# Reading a nanobody interface with trigger factor

The target is the FKBP-type prolyl isomerase domain of trigger factor from Nitratidesulfovibrio vulgaris: GDVVVLDFAAFENGEPIEGVSAENFQLSLGEKQSLEDFENLVKTIPAGQEAEGPITFPDDFLNPDFAGKTVTMKVKVHAVKERRLP

The starting binder is a 117-residue nanobody: QVQLQESGGGLVQAGGSLRLSCKASGISSSYLHTTWYRQAPGKERELVALIQSDGNTDTVDSVKGRFTISRDNVQNTVYLEMNNLKPEDTAVYYCNAFDRRLFGSYWGQGTQVTVSS

A model of the two together, with the target as the first chain:
Amino acid sequence: GDVVVLDFAAFENGEPIEGVSAENFQLSLGEKQSLEDFENLVKTIPAGQEAEGPITFPDDFLNPDFAGKTVTMKVKVHAVKERRLP
Amino acid sequence: QVQLQESGGGLVQAGGSLRLSCKASGISSSYLHTTWYRQAPGKERELVALIQSDGNTDTVDSVKGRFTISRDNVQNTVYLEMNNLKPEDTAVYYCNAFDRRLFGSYWGQGTQVTVSS
């Protein structure tokens, strides 16, 4: 699957959530490496563009601070790379 | 809790080498997206190199071929090997790690690298 290079930051009630952000994060699509809502949002964004959308954490999410919570995730996509397979 | 500690900075002559370390405690480095940044006085912080939780790496063009990022999951440490250092590499180097399991990120305190001509 493709690898997407992106920046993200999460917001709750218009306020940035401390520690829920990264720059030049590489997401491998289709390998279930992240939240389904997050991966689905990223798929809608062309390279060079940004968008935001709701991300809902599962009720059994490992971090109890987020279990069952919905946040707004802002995503900026820098590039889409094709993953090289051996 | 989760803490990152940088080390390995110092004063070195141009052409020299240093190895920076970013040791994680309170979490396994195998779950982290770790990024080295640097900030020179009066300049904005800039990304230098990164290593994903799956081991994939990337470096910016200005240091490509001179800097190498790696991870030792037994030591819970990410390294930045810096070779052929130039005065323009002088900066405070910071590590940042995003834990995709807990969905949170952490910063280290920074380590100074000074390259003299």

The site combines hydrophobic target residues, including Phe8, Val20, Phe25, Leu35, Phe57 and Met73, with loops at Gly19–Asn24 and Phe61–Phe66. The binder meets it with all three CDRs and framework residues Tyr37 and Leu47. Numbering is sequential along each chain, without an antibody scheme.

All structures and binding changes here are computed, and none is confirmed by measurement. Each mutant is built on and compared with the working design, the best so far, which stays unless a mutant is adopted.

## L102I

Q: Binder Leu102, in CDR3, rests against target Leu62 and Asn63, and its backbone hydrogen-bonds to Asn63. Is L102I a predicted improvement?

A: No, predicted binding is neither better nor worse. Ile102 keeps both interactions with Asn63 but loses Leu62, while binder Phe103 picks up target Phe8. The backbone bond probably tolerates a different side-chain shape.

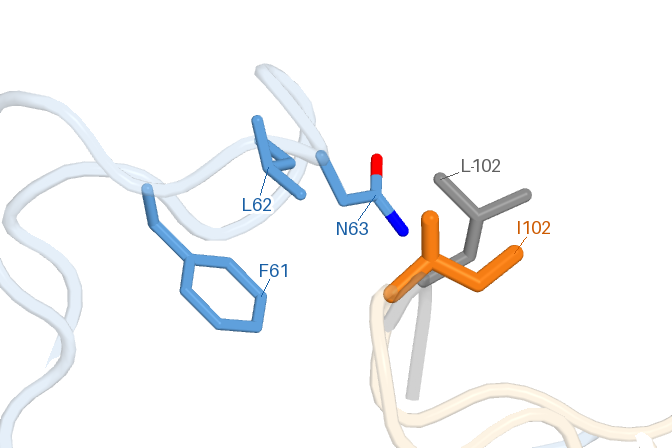
L102I beside target Phe61, Leu62 and Asn63, with the old side chain gray, the new one orange and target residues blue. The close-ups each come from a single predicted structure, whose polar contacts are dashed; a bond that most other predictions lack is treated as absent in the text.

## L102V

Q: Valine shortens the same binder side chain that lies against target Leu62 and Asn63. Is binding expected to be better with L102V?

A: No, the prediction is about the same. Val102 also holds Asn63 and lets go of Leu62, so leucine's touch on Leu62 seems to be worth little.

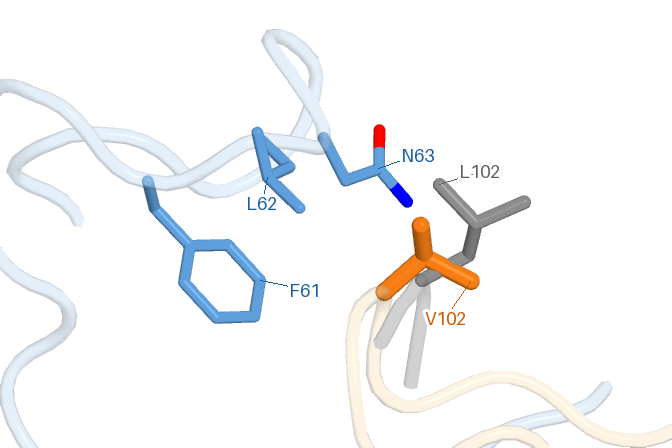
L102V near target Phe61, Leu62 and Asn63.

## F98Y/L102I/S105G

Q: In CDR3, Phe98 meets target Phe8, Ala22 and Phe25, Leu102 meets Leu62 and Asn63, and Ser105 hydrogen-bonds to the Gly19 backbone. Does F98Y/L102I/S105G tend to improve or spoil predicted binding?

A: It tends to spoil it, and the mutant cannot be placed reliably. Since L102I alone is neutral, suspicion falls on a hydroxyl in hydrophobic surroundings at 98 or a looser backbone at 105.

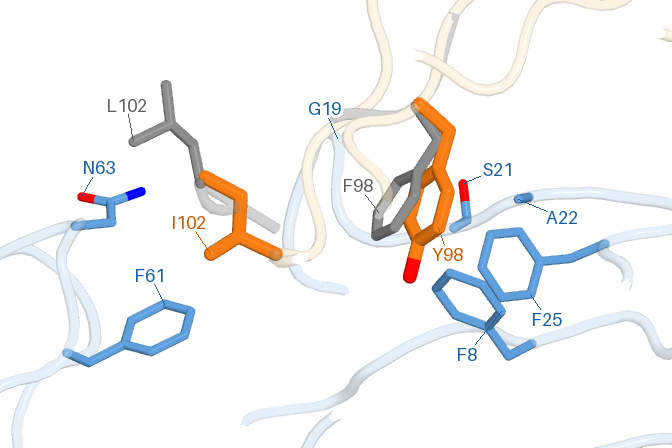
F98Y and L102I laid onto the earlier design's pose, with target Phe8, Ala22, Phe25 and Asn63.

## T35I/R101L/S105D

Q: Binder Thr35, in CDR1, grazes target Glu23, Arg101 in CDR3 brushes Phe61 and Leu62, and Ser105 bonds to Gly19. Suppose T35I/R101L/S105D were present: would the model give a poorer binder?

A: Yes, a poorer one is predicted, with no dependable structure. A carboxylate at 105 might sit badly beside target backbone carbonyls, but the changes cannot be separated here.

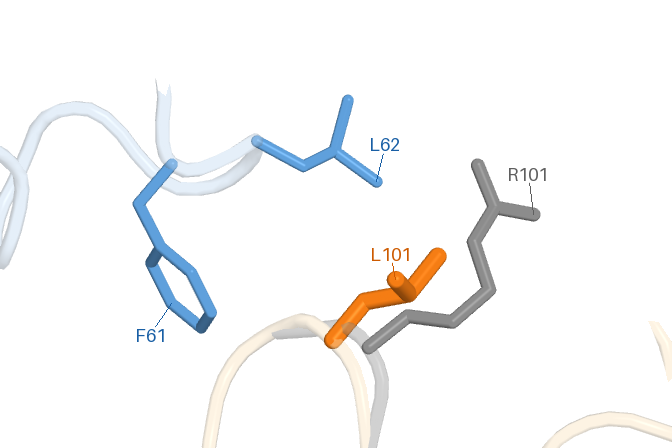
R101L laid onto the earlier design's pose, near target Phe61 and Leu62.

## H33I/L102I/F103E

Q: Binder His33, in CDR1, bonds to the target's Glu23 backbone and leans on Phe25, and Leu102 touches Leu62 and Asn63. Phe103, in CDR3, nestles among Val20, Leu35, Phe57, Phe61 and Met73. Can we order H33I/L102I/F103E without expecting to lose binding?

A: No, predicted binding drops, and the pose is uncertain. Burying glutamate in a hydrophobic pocket is a plausible cost, as is losing histidine's hydrogen bonding.

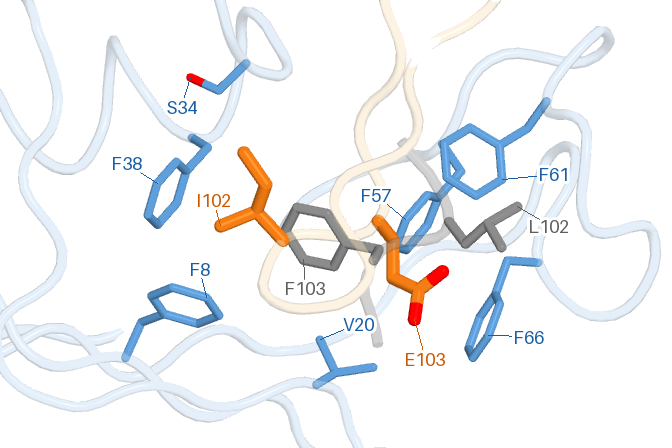
F103E and L102I with target Phe8, Val20, Phe57 and Phe61.

## T35N/F103E/G104F

Q: Binder Thr35 skims target Glu23, Phe103 occupies the hydrophobic pocket, and neighbouring Gly104 just reaches Gly19. Is predicted binding impaired by T35N/F103E/G104F?

A: Yes, it is impaired, and no convincing complex emerges. Glu103 is common to this mutant and the previous one, which suggests that the pocket dislikes charge, although the other changes may contribute.

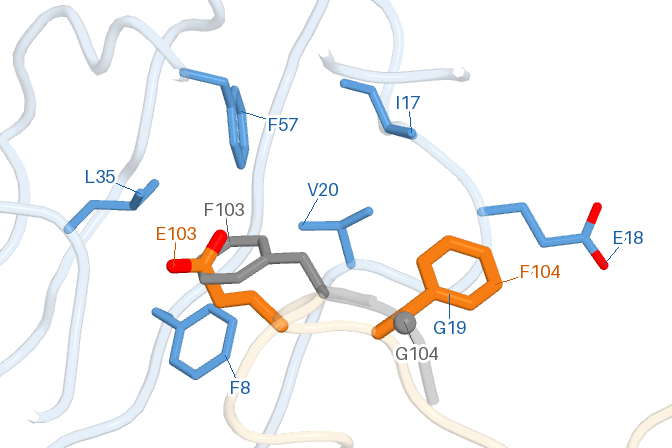
F103E and G104F laid onto the earlier design's pose, with target Phe8, Gly19, Val20, Leu35 and Phe57.

## F103W

Q: Binder Phe103 is surrounded by target Val20, Leu35, Phe57, Phe61 and Met73. Does F103W represent an improvement in modelled binding?

A: Yes, it is a predicted improvement and becomes the working design. Trp103 keeps those neighbours and also reaches target Phe8 and Phe38. The larger ring probably fills space that phenylalanine leaves empty, and because this is a single change, the credit is its own.

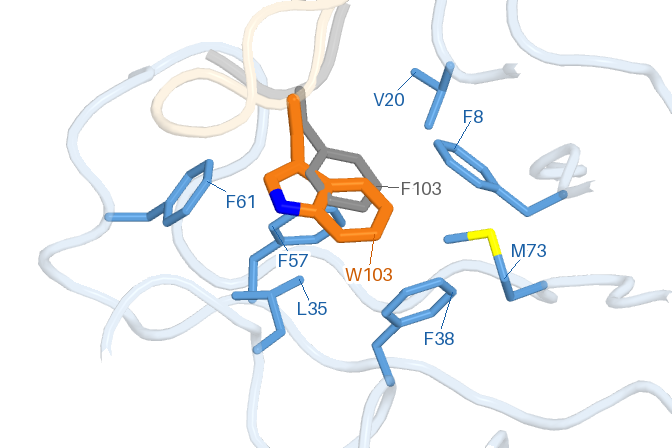
F103W among target Phe8, Val20, Leu35, Phe38, Phe57, Phe61 and Met73.

## L102M/G104R/S105N

Q: Binder Leu102 contacts target Leu62 and Asn63, Gly104 grazes Gly19, and Ser105 lies against Gly19 and bonds to its backbone. Is binding predicted to be better with L102M/G104R/S105N?

A: Yes, far better in the model, and all three changes join the working design. Met102 keeps leucine's partners, Arg104 only brushes target Gly19 and Asp65, and binder Arg101 settles against Leu62.

Asn105 keeps the backbone-to-backbone bond with Gly19 and adds hydrogen bonds to target Ser21 and its backbone. An amide can both donate and accept hydrogen bonds, which may suit this loop, but this mutant alone cannot divide the credit.

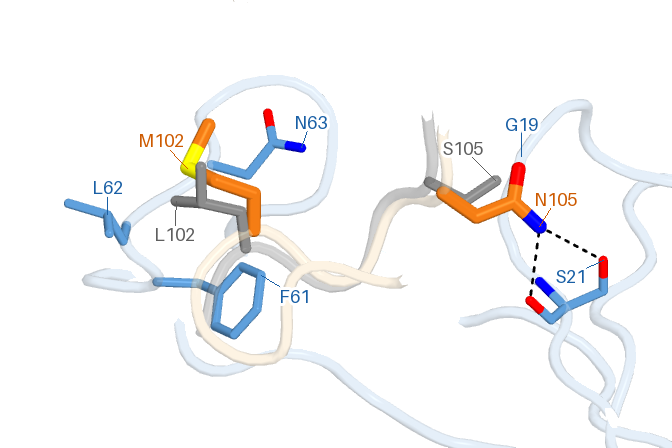
L102M and S105N with target Gly19, Ser21, Phe61, Leu62 and Asn63.

## N105D

Q: Binder Asn105 hydrogen-bonds to target Gly19 and Ser21. Does N105D, similar in shape but charged, tend to help or harm predicted binding?

A: It tends to harm it. Asp105 stays on Gly19 but loses the bonds to Ser21, and binder Phe98 slips off target Ala22. Aspartate lacks the amide's hydrogen donor, which likely explains the lost bonds.

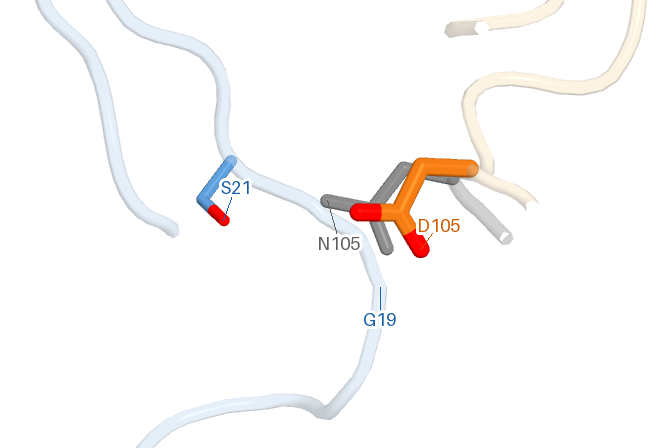
N105D beside target Gly19 and Ser21.

## M102L/W103F/N105S

Q: Binder Met102 touches target Leu62 and Asn63, Trp103 reaches through the pocket to Phe38, and Asn105 links Gly19 and Ser21. Suppose M102L/W103F/N105S restored the starting residues while keeping Arg104: would predicted binding be poorer?

A: Yes, poorer. Leu102 keeps the same partners, but Phe103 gives up Phe38 while touching Val20, Ser105 misses Ser21, and binder Phe98 loses Ala22. Arg104 now meets target Phe66, which apparently cannot make up for these losses.

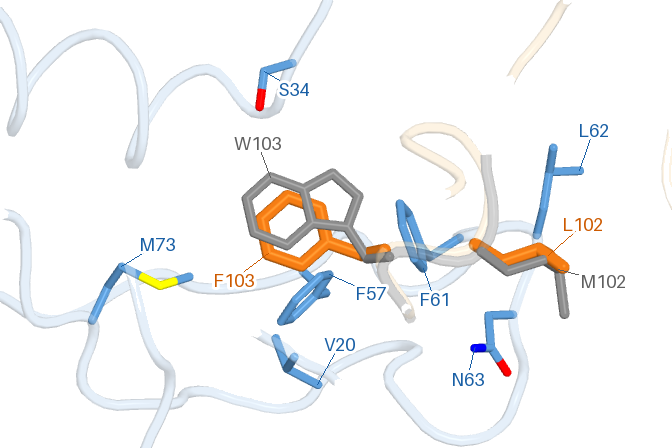
W103F and M102L with target Val20, Phe57, Phe61, Leu62, Asn63 and Met73.

## M102F/W103V/R104Q

Q: Binder Met102 lies on target Leu62 and Asn63, Trp103 fills the pocket, and Arg104 skims Gly19 and Asp65. Can we order M102F/W103V/R104Q and expect to keep binding?

A: No, predicted binding drops sharply, with no trustworthy pose. Valine is hydrophobic but probably too small for this pocket, though the other changes may share the blame.

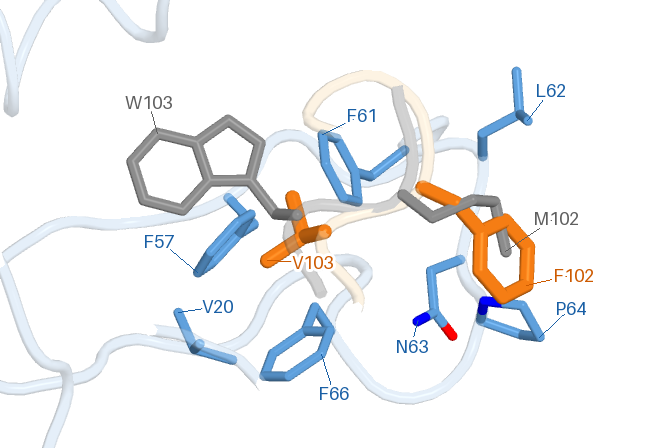
W103V and M102F with target Val20, Phe57, Phe61, Leu62 and Asn63.

## L50P/F98Y/N105F

Q: Binder Leu50, in CDR2, touches target Asn24, Phe98 meets Phe8, Ala22 and Phe25, and Asn105 bonds to Gly19 and Ser21. Is modelled binding impaired by L50P/F98Y/N105F?

A: Yes, severely, and the binder's position is unresolved. Proline could distort the strand at 50, a phenyl ring at 105 cannot replace the amide's bonds, and Tyr98 again adds a hydroxyl near target rings. Any of these might be responsible.

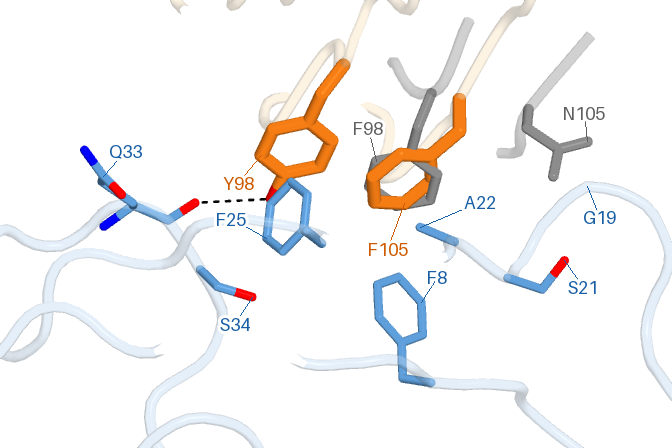
N105F and F98Y with target Phe8, Gly19, Ser21, Ala22 and Phe25.

## H33Y/L50G/D54E

Q: Binder His33 bonds to the target's Glu23 backbone and touches Phe25. In CDR2, Leu50 rests on Asn24, and Asp54 has no lasting partner. Is H33Y/L50G/D54E a predicted improvement?

A: Yes, an improvement, and it becomes the working design. Tyr33 lies along target Ala22 through Phe25 and hydrogen-bonds to the backbones of Glu23 and Asn24. Gly50 makes no sustained contact, Glu54 grazes Ser28, and binder Phe98 loses Ala22.

Tyrosine offers this loop both a broad ring and a hydroxyl, and removing leucine may make room for it. That is an inference, since none of these changes is tested alone.

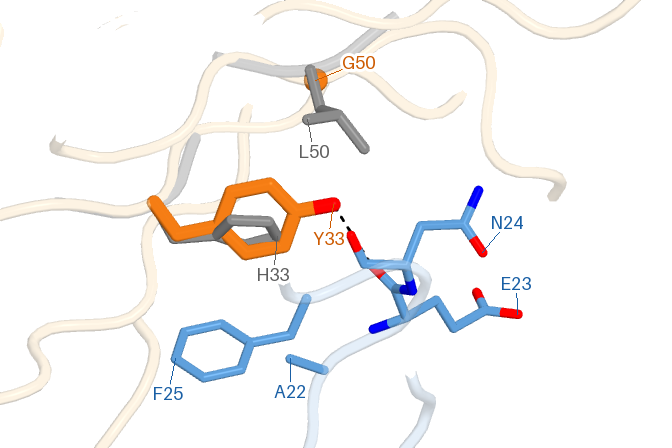
H33Y and L50G with target Ala22, Glu23, Asn24 and Phe25.

## R101L

Q: Binder Arg101 only brushes target Phe61 and Leu62. Is binding expected to be better with R101L?

A: No, the prediction is about the same, and Arg101 stays. Leucine touches the same residues just as lightly, so this position appears peripheral. The earlier T35I/R101L/S105D result therefore more likely reflects its other changes.

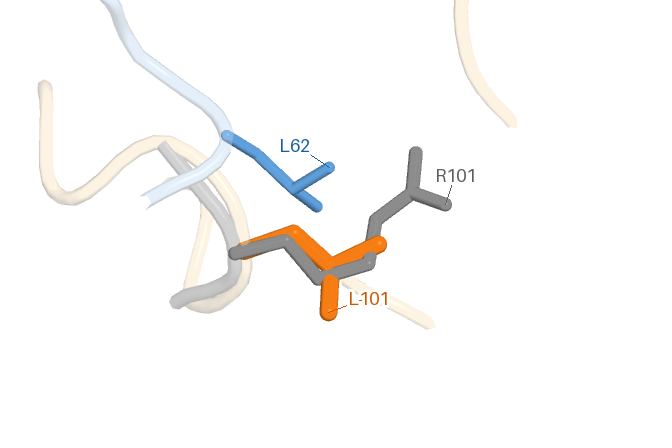
R101L near target Leu62.

## Y33I/N56L/W103H

Q: Binder Tyr33 covers target Ala22 through Phe25, Asn56 in CDR2 grazes Gln26, and Trp103 fills the pocket. Does Y33I/N56L/W103H tend to improve or spoil predicted binding?

A: It tends to spoil it badly, leaving no reliable arrangement. Isoleucine lacks tyrosine's ring and hydroxyl, while histidine is smaller and more polar than tryptophan. Two major contacts are probably weakened together.

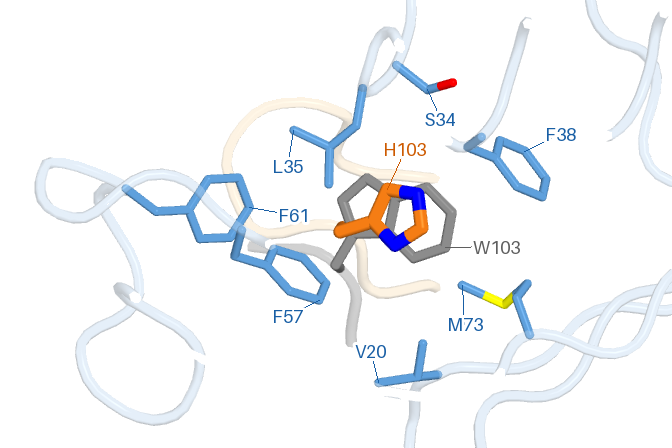
W103H among target Val20, Leu35, Phe38, Phe57, Phe61 and Met73.

## Y33P/R100Y/M102K

Q: Binder Tyr33 bonds to the target's Glu23 and Asn24 backbones, Arg100 in CDR3 touches Phe25 and bonds to Gln33, and Met102 meets Leu62 and Asn63. Suppose Y33P/R100Y/M102K were present: would predicted binding be poorer?

A: Yes, far poorer, and the binder shifts. Pro33 only grazes target Gln33, Tyr100 spreads over Phe25, Leu27, Gln33 and Ser34, and Lys102 retains just Asn63.

Elsewhere, binder Tyr37 trades its Glu23 contacts for bonds to the Glu23 and Asn24 backbones, Leu47 leaves Asn24, and binder Ser53 bonds to Gln33. These new contacts seem not to repay the lost ones, perhaps especially those of Tyr33.

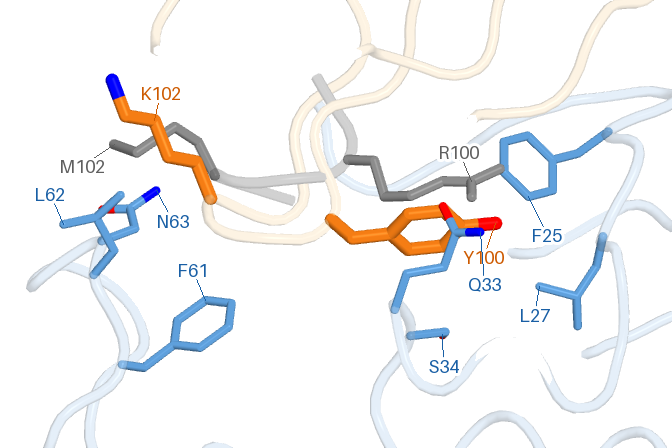
R100Y and M102K with target Phe25, Leu27, Gln33, Ser34, Leu62 and Asn63.

## M102L

Q: Binder Met102 rests on target Leu62 and Asn63, with a backbone bond to Asn63. Can we order M102L without expecting to lose binding?

A: No, predicted binding drops, so Met102 stays. Leucine has the same partners and the same bond, so the contacts do not explain the difference. Methionine's flexible, unbranched chain may simply fit more closely.

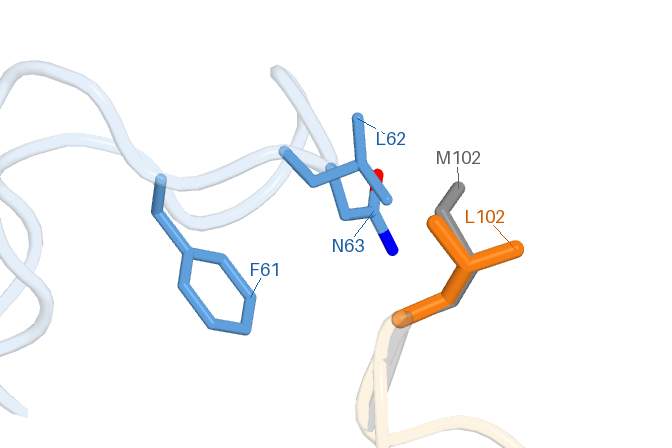
M102L beside target Phe61, Leu62 and Asn63.

## What the target wants

The best design carries H33Y/L50G/D54E/L102M/F103W/G104R/S105N: QVQLQESGGGLVQAGGSLRLSCKASGISSSYLYTTWYRQAPGKERELVAGIQSEGNTDTVDSVKGRFTISRDNVQNTVYLEMNNLKPEDTAVYYCNAFDRRMWRNYWGQGTQVTVSS

It is predicted to bind far better than the start, and its modelled interface is confident.

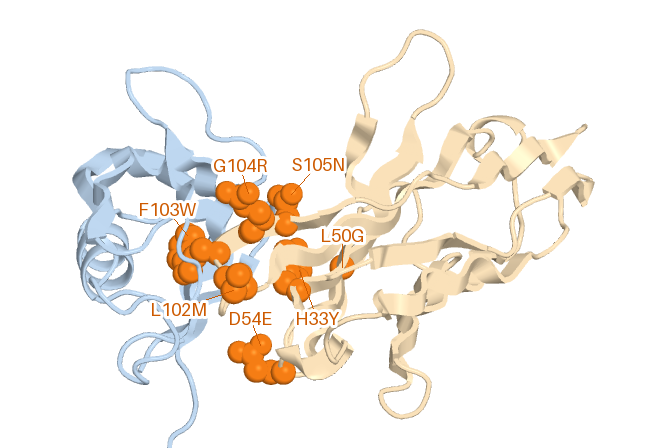
The whole final complex, with the target pale blue, the binder pale orange and side chains that differ from the start as orange spheres.

The predictions favor a large hydrophobic aromatic at binder position 103, where tryptophan reaches target Phe38. At 105 they favor asparagine, whose amide can bond to Ser21 while the backbone pairs with Gly19. At 102 they prefer methionine to leucine, with the backbone bond to Asn63 intact. Single changes support each of these choices.

They also favor Tyr33 along the target's Ala22–Phe25 stretch, though only as tested with Gly50 and Glu54. Supporting contacts come from binder Phe98 on Phe8 and Phe25, Arg100 on Phe25 and Gln33, Tyr37 on Glu23, Leu47 on Asn24, and Gln52 on Asn24 and Gln26. Position 101 accepts either arginine or leucine.

The predictions argue against aspartate at 105. On weaker evidence from combined changes, they also disfavor small, polar or charged residues at 103, isoleucine or proline at 33, tyrosine at 98, and glycine or phenylalanine at 105.